User: The target is a DUF5110 domain-containing protein from Sphingomonas, possibly just one domain of it: MPNGPLELHVYPGQDCSGQLYWDDGVSIRGDSLRQTVRCTLGKDGIMLHFDKREGSFRPWWKQIAVTVHGWTGPAKVRGVAGVETDAERRTVRFVIPDQKRASDFVLSRF

The starting binder is an antibody Fv: VH: EVQLVESGGGLVKPGGSLRLSCAASGYTDDGYEMHWVRQAPGKGLEWIGYIPLKYGSTHYNEKFKTRFTISVDKAKNSAYLQMNSLRAEDTAVYYCTRQEISFSGLDYWGQGTLVTVSS VL: DIQMTQSPSSLSASVGDRVTITCRASEDNIYDLAWYQQKPGKVPKLLIYDTSKLQTGVPSRFSGTGSGTDYTLTISSLQPEDVATYFCQQYRYQTVTFGQGTKLEIK

Structure prediction before any mutation:
């Protein structure tokens, strides 16, 4: 089993969406997990939205490490500590807990 | 300027229901979240939940999740708190308040509406 | 859920005193922490956001500090109009928690 957070890479452009999908890999009717993740450019930052998760698959991860690409300058994520910027890679990285419920994270330039 | 006005409070018997409204003005986009917070007489502030206008997904204090429902009507610039199965301990002033997404604080508060749950 | 515990529950101080109020979170990590003032009979008013940033129109005698689990609101020189109850508030992962409040009075 993998050990560590799920790595999620976000490449904001115009519209941005993707889907997390996992299953047990052994049965047609086995547990699965689907969760749509979206990003929206705002005037002062990026809103990252996780839809409510569907399915009963129990994920092997407990945290999600989010890396947002194409970001320069200072970065803040509301309600999230330990936001790291990398000027050379032009990225922002932060870690959030894995959640079934819908959630929003706002990345802004302070 | 942003203004929030709550309405719909009043006297209701235990077990009853009540729907509070919050009319908002002075906003031009959907980069806001609408929160409900209550304060029992002589007590502190208690967060109920919120709804982000952009995606409309609600988030609740687990204490209220089964009895209270938050919704928004963007066309009327209004948020709502539906309260069911009311109890005496739900007696409080109920505030709506907004948070701009780029801030971490609740910077605009309504004047509150009193809900009294009593036989 | 994160619990926010304020100390003290109440205090009396004299005009001109330096006043500190603390707020402790039940879990470590840096949080978006805000402080509110509620004067008697009034609605709450935001004083400090993002731990240390002063809201527009708030007097400079108010300041906020903290990290991890421990946060402090300071009034550098208490004024008569500062009589109020003060609340801290955290936001983390779509959940808000208020501290229980600290009632401040003038001797």

How does it sit on the target?

Reply: Every structure here is computed, and every verdict on binding is a prediction from a modelled interface, not a measurement. Numbering runs sequentially along each chain. HC and LC mark the antibody's heavy and light chains, and unmarked residues are the target's.

The heavy chain rests on target strands, with HC Lys54 against Thr40, HC Tyr55 over Thr40, Met47 and His49, and HC Ile101 against Met47 and Val106. A positively charged target loop draws in both chains: Arg78 forms a salt bridge with HC Glu33, and Lys76 with LC Asp50. LC Tyr93 lies against Val80, Pro97 and Phe105. Each candidate is compared with the template, meaning the best design so far.

User: What happens with LC Val96Trp, in CDR-L3?

Reply: The modelled interface deteriorates. The valine has no steady contact with the target, and the tryptophan candidate cannot be docked with confidence. Contacts don't explain this, though a large indole may crowd the neighbouring antibody loops.

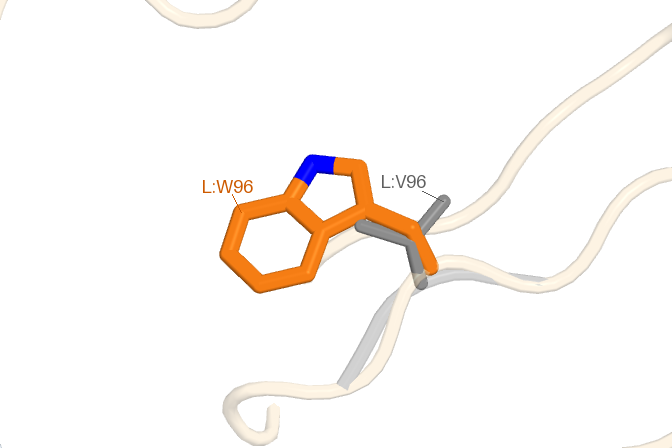
LC Val96Trp is overlaid on the template's pose, with the old side chain gray and the new one orange; target residues, blue in these close-ups, are too distant to appear. In every panel, a dashed line is a polar contact in that particular model; some don't hold up in repeat predictions, and the text doesn't count them.

User: And LC Tyr91Ala, in the same loop?

Reply: This edit also makes the modelled interface deteriorate. The tyrosine hydrogen-bonds to Arg78 and lies against both it and Gly79. With alanine, no reliable pose emerges, perhaps because a methyl group leaves too much empty space beside that target loop.

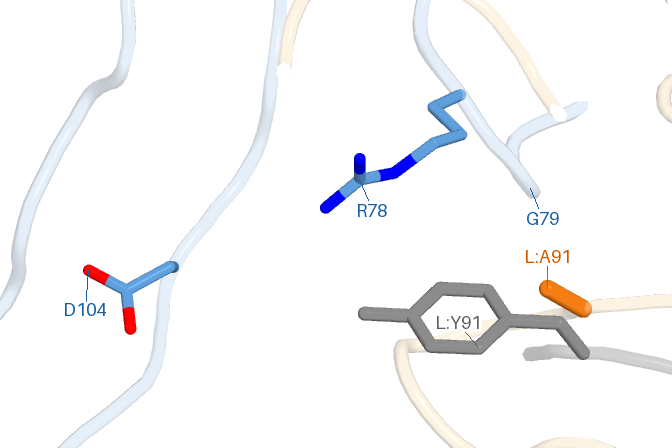
LC Tyr91Ala is shown with target Arg78, Gly79 and Asp104.

User: What about LC Tyr91Ile?

Reply: The modelled interface improves, and this candidate becomes the template. Isoleucine gives up the hydrogen bond to Arg78 but still rests on Gly79, while HC Tyr55 gains contact with Arg38. Taken with the alanine result, this suggests that the position needs nonpolar bulk more than a hydroxyl.

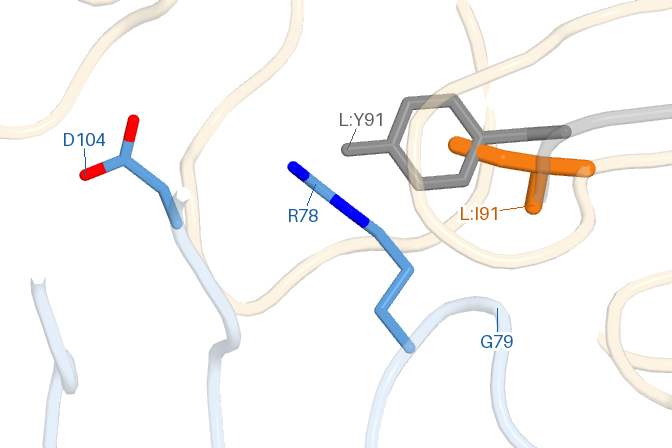
LC Tyr91Ile appears beside target Arg78, Gly79 and Asp104.

User: How does HC Lys54Val fare in CDR-H2?

Reply: With valine, the modelled interface deteriorates. Lysine lies along Thr40 and Met47, whereas valine only grazes Thr40, so the reach of the longer side chain probably matters. HC His59 gains a hydrogen bond to Asp104 and LC Gln94 meets Ser103, but LC Ile91 loses Gly79.

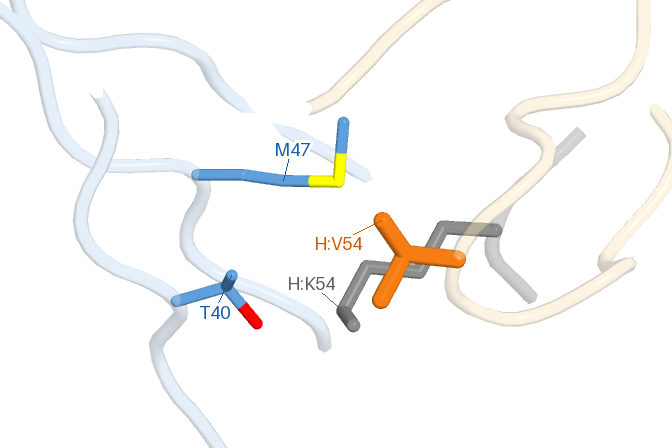
HC Lys54Val is drawn with target Thr40 and Met47.

User: What does HC Tyr55Arg do next door?

Reply: The modelled interface deteriorates sharply. Tyrosine spreads across Arg38, Met47 and His49 and hydrogen-bonds to Thr40, while the arginine candidate has no dependable pose. Losing the ring likely hurts, and a positive charge near Arg38 may add repulsion.

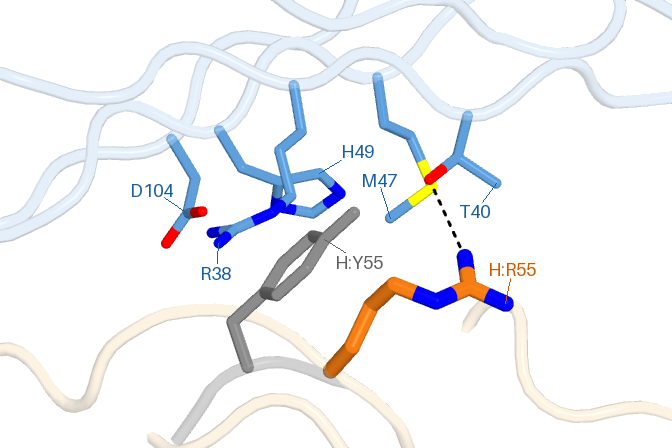
HC Tyr55Arg is shown among target Arg38, Thr40, Met47, His49 and Asp104.

User: And LC Lys53Leu, in CDR-L2?

Reply: Here the modelled interface deteriorates. Lysine just brushes Phe110, and leucine makes no lasting target contact, so the greasier side chain gains nothing from the nearby ring. HC Ile101 also loses a backbone hydrogen bond to Arg78, which may contribute.

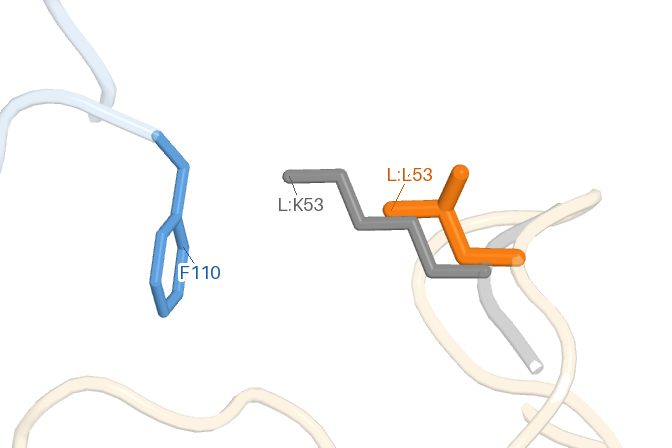
LC Lys53Leu is pictured near target Phe110.

User: What comes of LC Gln94Asn, in CDR-L3?

Reply: The modelled interface holds about steady, and the template stays. Glutamine hydrogen-bonds to target Gln99 and the Asp104 backbone and touches Phe105. The shorter asparagine keeps only the backbone bond, suggesting that the rest is dispensable. Elsewhere, LC Tyr31 gains contact with Ala81 as LC Ile91 leaves Gly79.

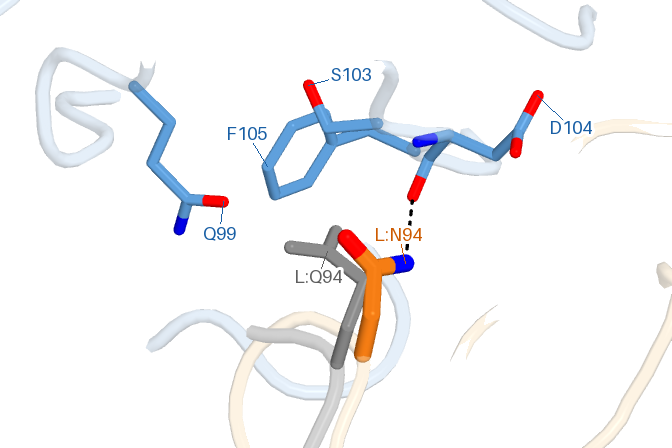
LC Gln94Asn appears with target Gln99, Ser103, Asp104 and Phe105.

User: How about HC Ser57Tyr, in CDR-H2?

Reply: It makes the modelled interface deteriorate badly. Serine tucks against Ala102 and hydrogen-bonds to Asp104, but with tyrosine the complex cannot be placed reliably. Tyrosine has a hydroxyl too, yet carries it much farther out, on a ring that probably lacks room here.

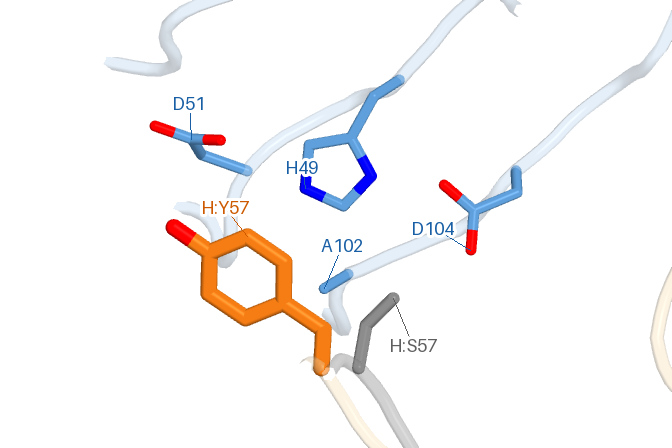
HC Ser57Tyr is shown with target His49, Asp51, Ala102 and Asp104.

User: What is the effect of LC Arg92Thr, in CDR-L3?

Reply: The modelled interface deteriorates severely. Arginine only skims Gly79, yet the threonine candidate finds no convincing pose. So faint a contact doesn't account for the loss; the arginine may instead help shape its own loop.

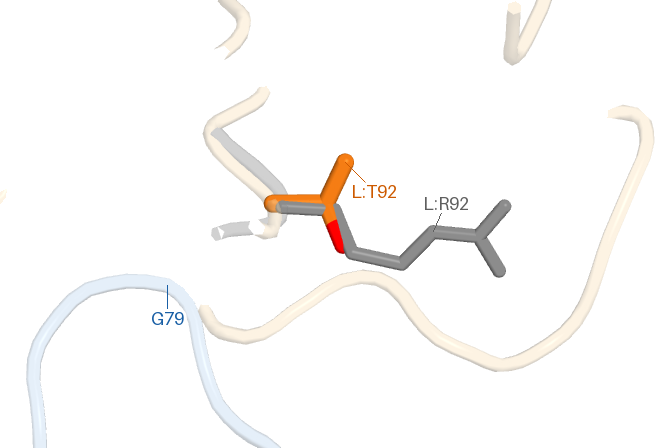
LC Arg92Thr is overlaid on the template's pose near target Gly79.

User: And HC Gln99Phe, in CDR-H3?

Reply: Again the modelled interface deteriorates by a wide margin. Both side chains lie against Arg78, but HC Ile101 loses its backbone hydrogen bond to that arginine and LC Ile91 loses Gly79. A new hydrogen bond from HC Ser104 to Lys76 doesn't compensate. The rigid, nonpolar ring seems to unsettle the fit around Arg78.

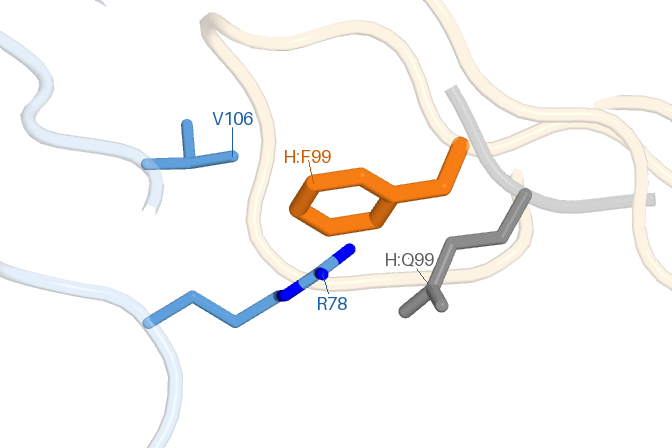
HC Gln99Phe is drawn with target Arg78 and Val106.

User: Back in CDR-H2, what does HC Tyr55Thr give?

Reply: The modelled interface deteriorates. Threonine keeps His49 and hydrogen-bonds to Asp104, but gives up the tyrosine's contacts with Arg38, Thr40 and Met47. Meanwhile HC Ser57 loses its own bond to Asp104, and LC Ile91 slips off Gly79. Together with the arginine result, this points to the value of a broad aromatic face here.

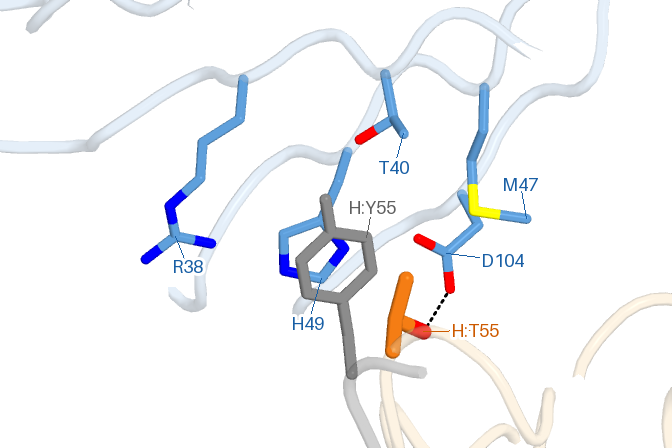
HC Tyr55Thr appears among target Arg38, Thr40, Met47, His49 and Asp104.

User: What about LC Asp32Val, in CDR-L1?

Reply: With this edit the modelled interface deteriorates steeply. Aspartate sits against Arg78 and hydrogen-bonds to the Gly79 backbone, whereas valine yields no trustworthy pose. A hydrocarbon side chain cannot make that bond and may leave the target's backbone without a polar partner.

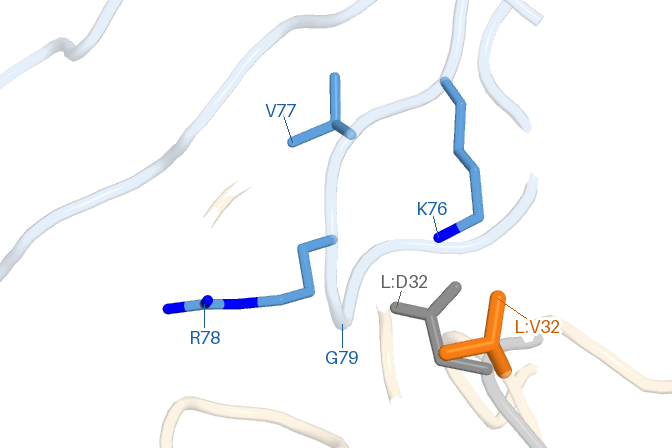
LC Asp32Val is overlaid on the template's pose beside target Lys76, Val77, Arg78 and Gly79.

User: How does HC Ser102Val do in CDR-H3?

Reply: The modelled interface improves, so this edit joins LC Tyr91Ile in the template. Serine hardly reaches Val106 and Ser108, while valine settles against both and extends to Phe110. Its branched, nonpolar side chain plausibly covers this largely hydrophobic patch better than a small hydroxyl can.

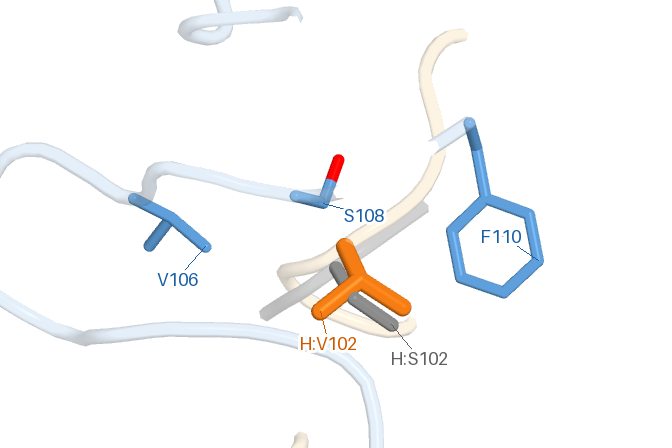
HC Ser102Val is shown with target Val106, Ser108 and Phe110.

User: And its neighbour, HC Phe103Arg?

Reply: The modelled interface is essentially unchanged, and the edit is not kept. Phenylalanine has only a glancing contact with Arg78, and arginine is similarly distant from Lys76 and Arg78. HC Glu100 gains a backbone hydrogen bond to Arg78. The position seems peripheral enough to tolerate even a positive charge.

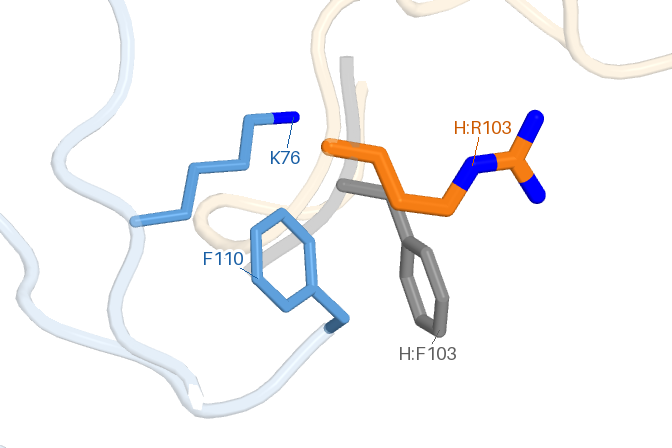
HC Phe103Arg is pictured with target Lys76 and Phe110.

User: What happens with LC Asp32Gln?

Reply: It leaves the modelled interface about level, so aspartate stays. In the current template, aspartate forms a salt bridge with Lys76 and hydrogen-bonds to the Gly79 backbone. Glutamine loses the salt bridge but lies against Lys76 and Arg78 and bonds to the backbone of Val77 and Gly79. Set beside valine, this suggests that hydrogen bonding matters more here than charge.

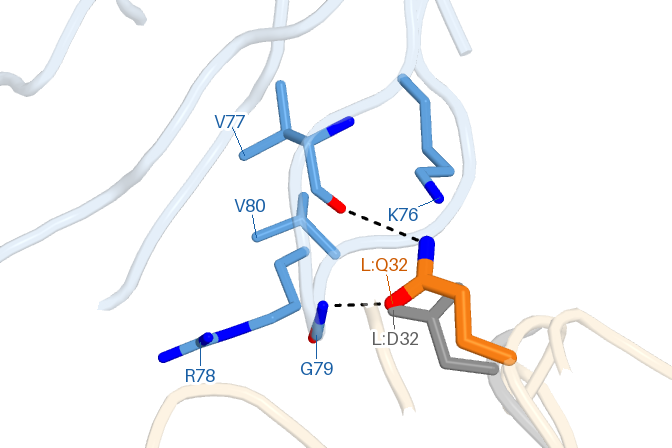
LC Asp32Gln is drawn along the target stretch from Lys76 to Val80.

User: And LC Asp50Gly, in CDR-L2?

Reply: The modelled interface deteriorates heavily. Aspartate nestles against Lys76 and forms a salt bridge with it, and with glycine the pose becomes uncertain. Losing that charge pair is the likely cause, though glycine may also loosen the loop.

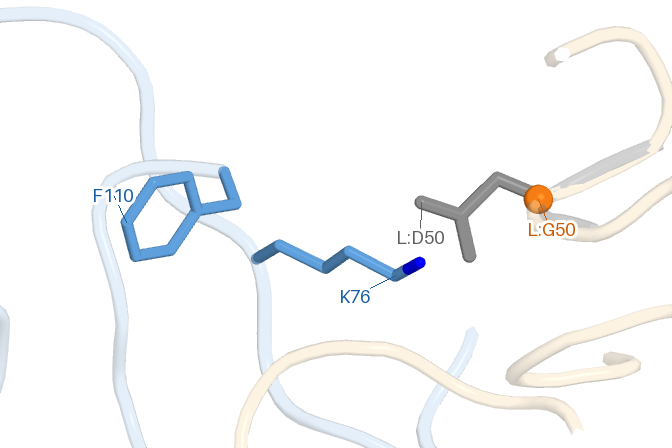
LC Asp50Gly is overlaid on the template's pose near target Lys76 and Phe110.

User: What does HC Ser57Phe do?

Reply: Phenylalanine makes the modelled interface deteriorate greatly. No credible pose replaces the one in which serine touches Ala102 and bonds to Asp104. Since aromatic rings fare badly here with or without a hydroxyl, size is the likely problem.

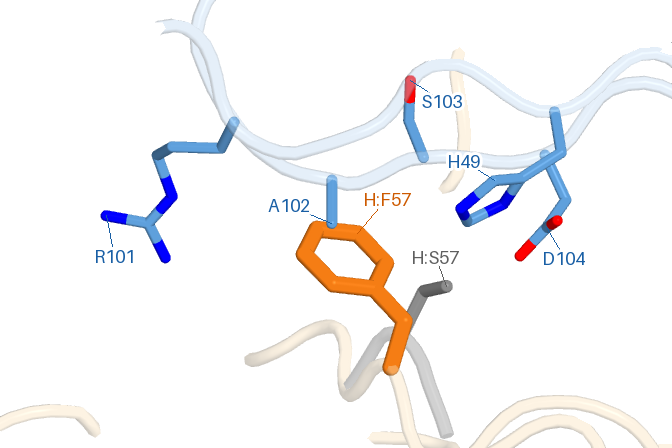
HC Ser57Phe is overlaid on the template's pose with target His49, Arg101, Ala102, Ser103 and Asp104.

User: How about LC Arg92Gly?

Reply: The modelled interface deteriorates drastically. Arginine again only brushes Gly79, and glycine, like threonine, leaves the pose unresolved. Target contacts explain neither result, which fits a supporting role within the antibody without proving one.

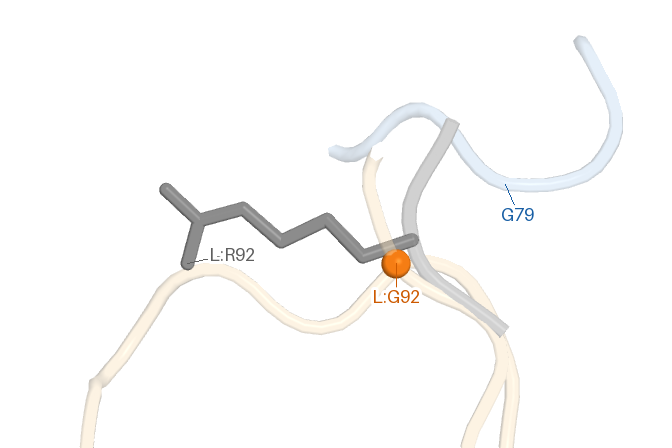
LC Arg92Gly is overlaid on the template's pose beside target Gly79.

User: Which design comes out best, and what does this target want?

Reply: The best design carries LC Tyr91Ile and HC Ser102Val: VH: EVQLVESGGGLVKPGGSLRLSCAASGYTDDGYEMHWVRQAPGKGLEWIGYIPLKYGSTHYNEKFKTRFTISVDKAKNSAYLQMNSLRAEDTAVYYCTRQEIVFSGLDYWGQGTLVTVSS VL: DIQMTQSPSSLSASVGDRVTITCRASEDNIYDLAWYQQKPGKVPKLLIYDTSKLQTGVPSRFSGTGSGTDYTLTISSLQPEDVATYFCQQIRYQTVTFGQGTKLEIK

Its modelled interface improves greatly over the start, although the prediction is only moderately confident.

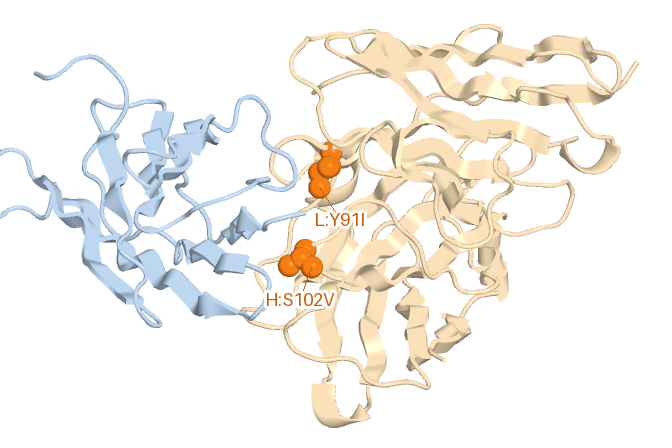
The whole final complex shows the target in pale blue and the binder in pale orange, with the side chains changed from the start as orange spheres.

The predictions favor polar and acidic partners around Lys76, Arg78 and Gly79: aspartate at LC 50, a hydrogen-bonding aspartate or glutamine at LC 32, and glutamine at HC 99, which bonds to Arg78 in the final model. HC Glu33 also pairs with Arg78, and LC Tyr93 covers Val80, Ile96, Pro97 and Phe105, though neither is tested by an edit.

They favor branched hydrophobic side chains at LC 91, against Arg78 and Gly79, and at HC 102, over Val106, Ser108 and Phe110. The strands around Thr40 and Met47 suit a long side chain at HC 54 and tyrosine at HC 55, while Asp104 suits a small hydrogen-bonding serine at HC 57. LC 94 and HC 103 allow some latitude.

The predictions argue against large rings at HC 57, HC 99 and LC 96, against stripping down LC 50 or LC 91, and against valine at LC 32. They also favor keeping LC Arg92 and LC Lys53, even though both make little contact with the target.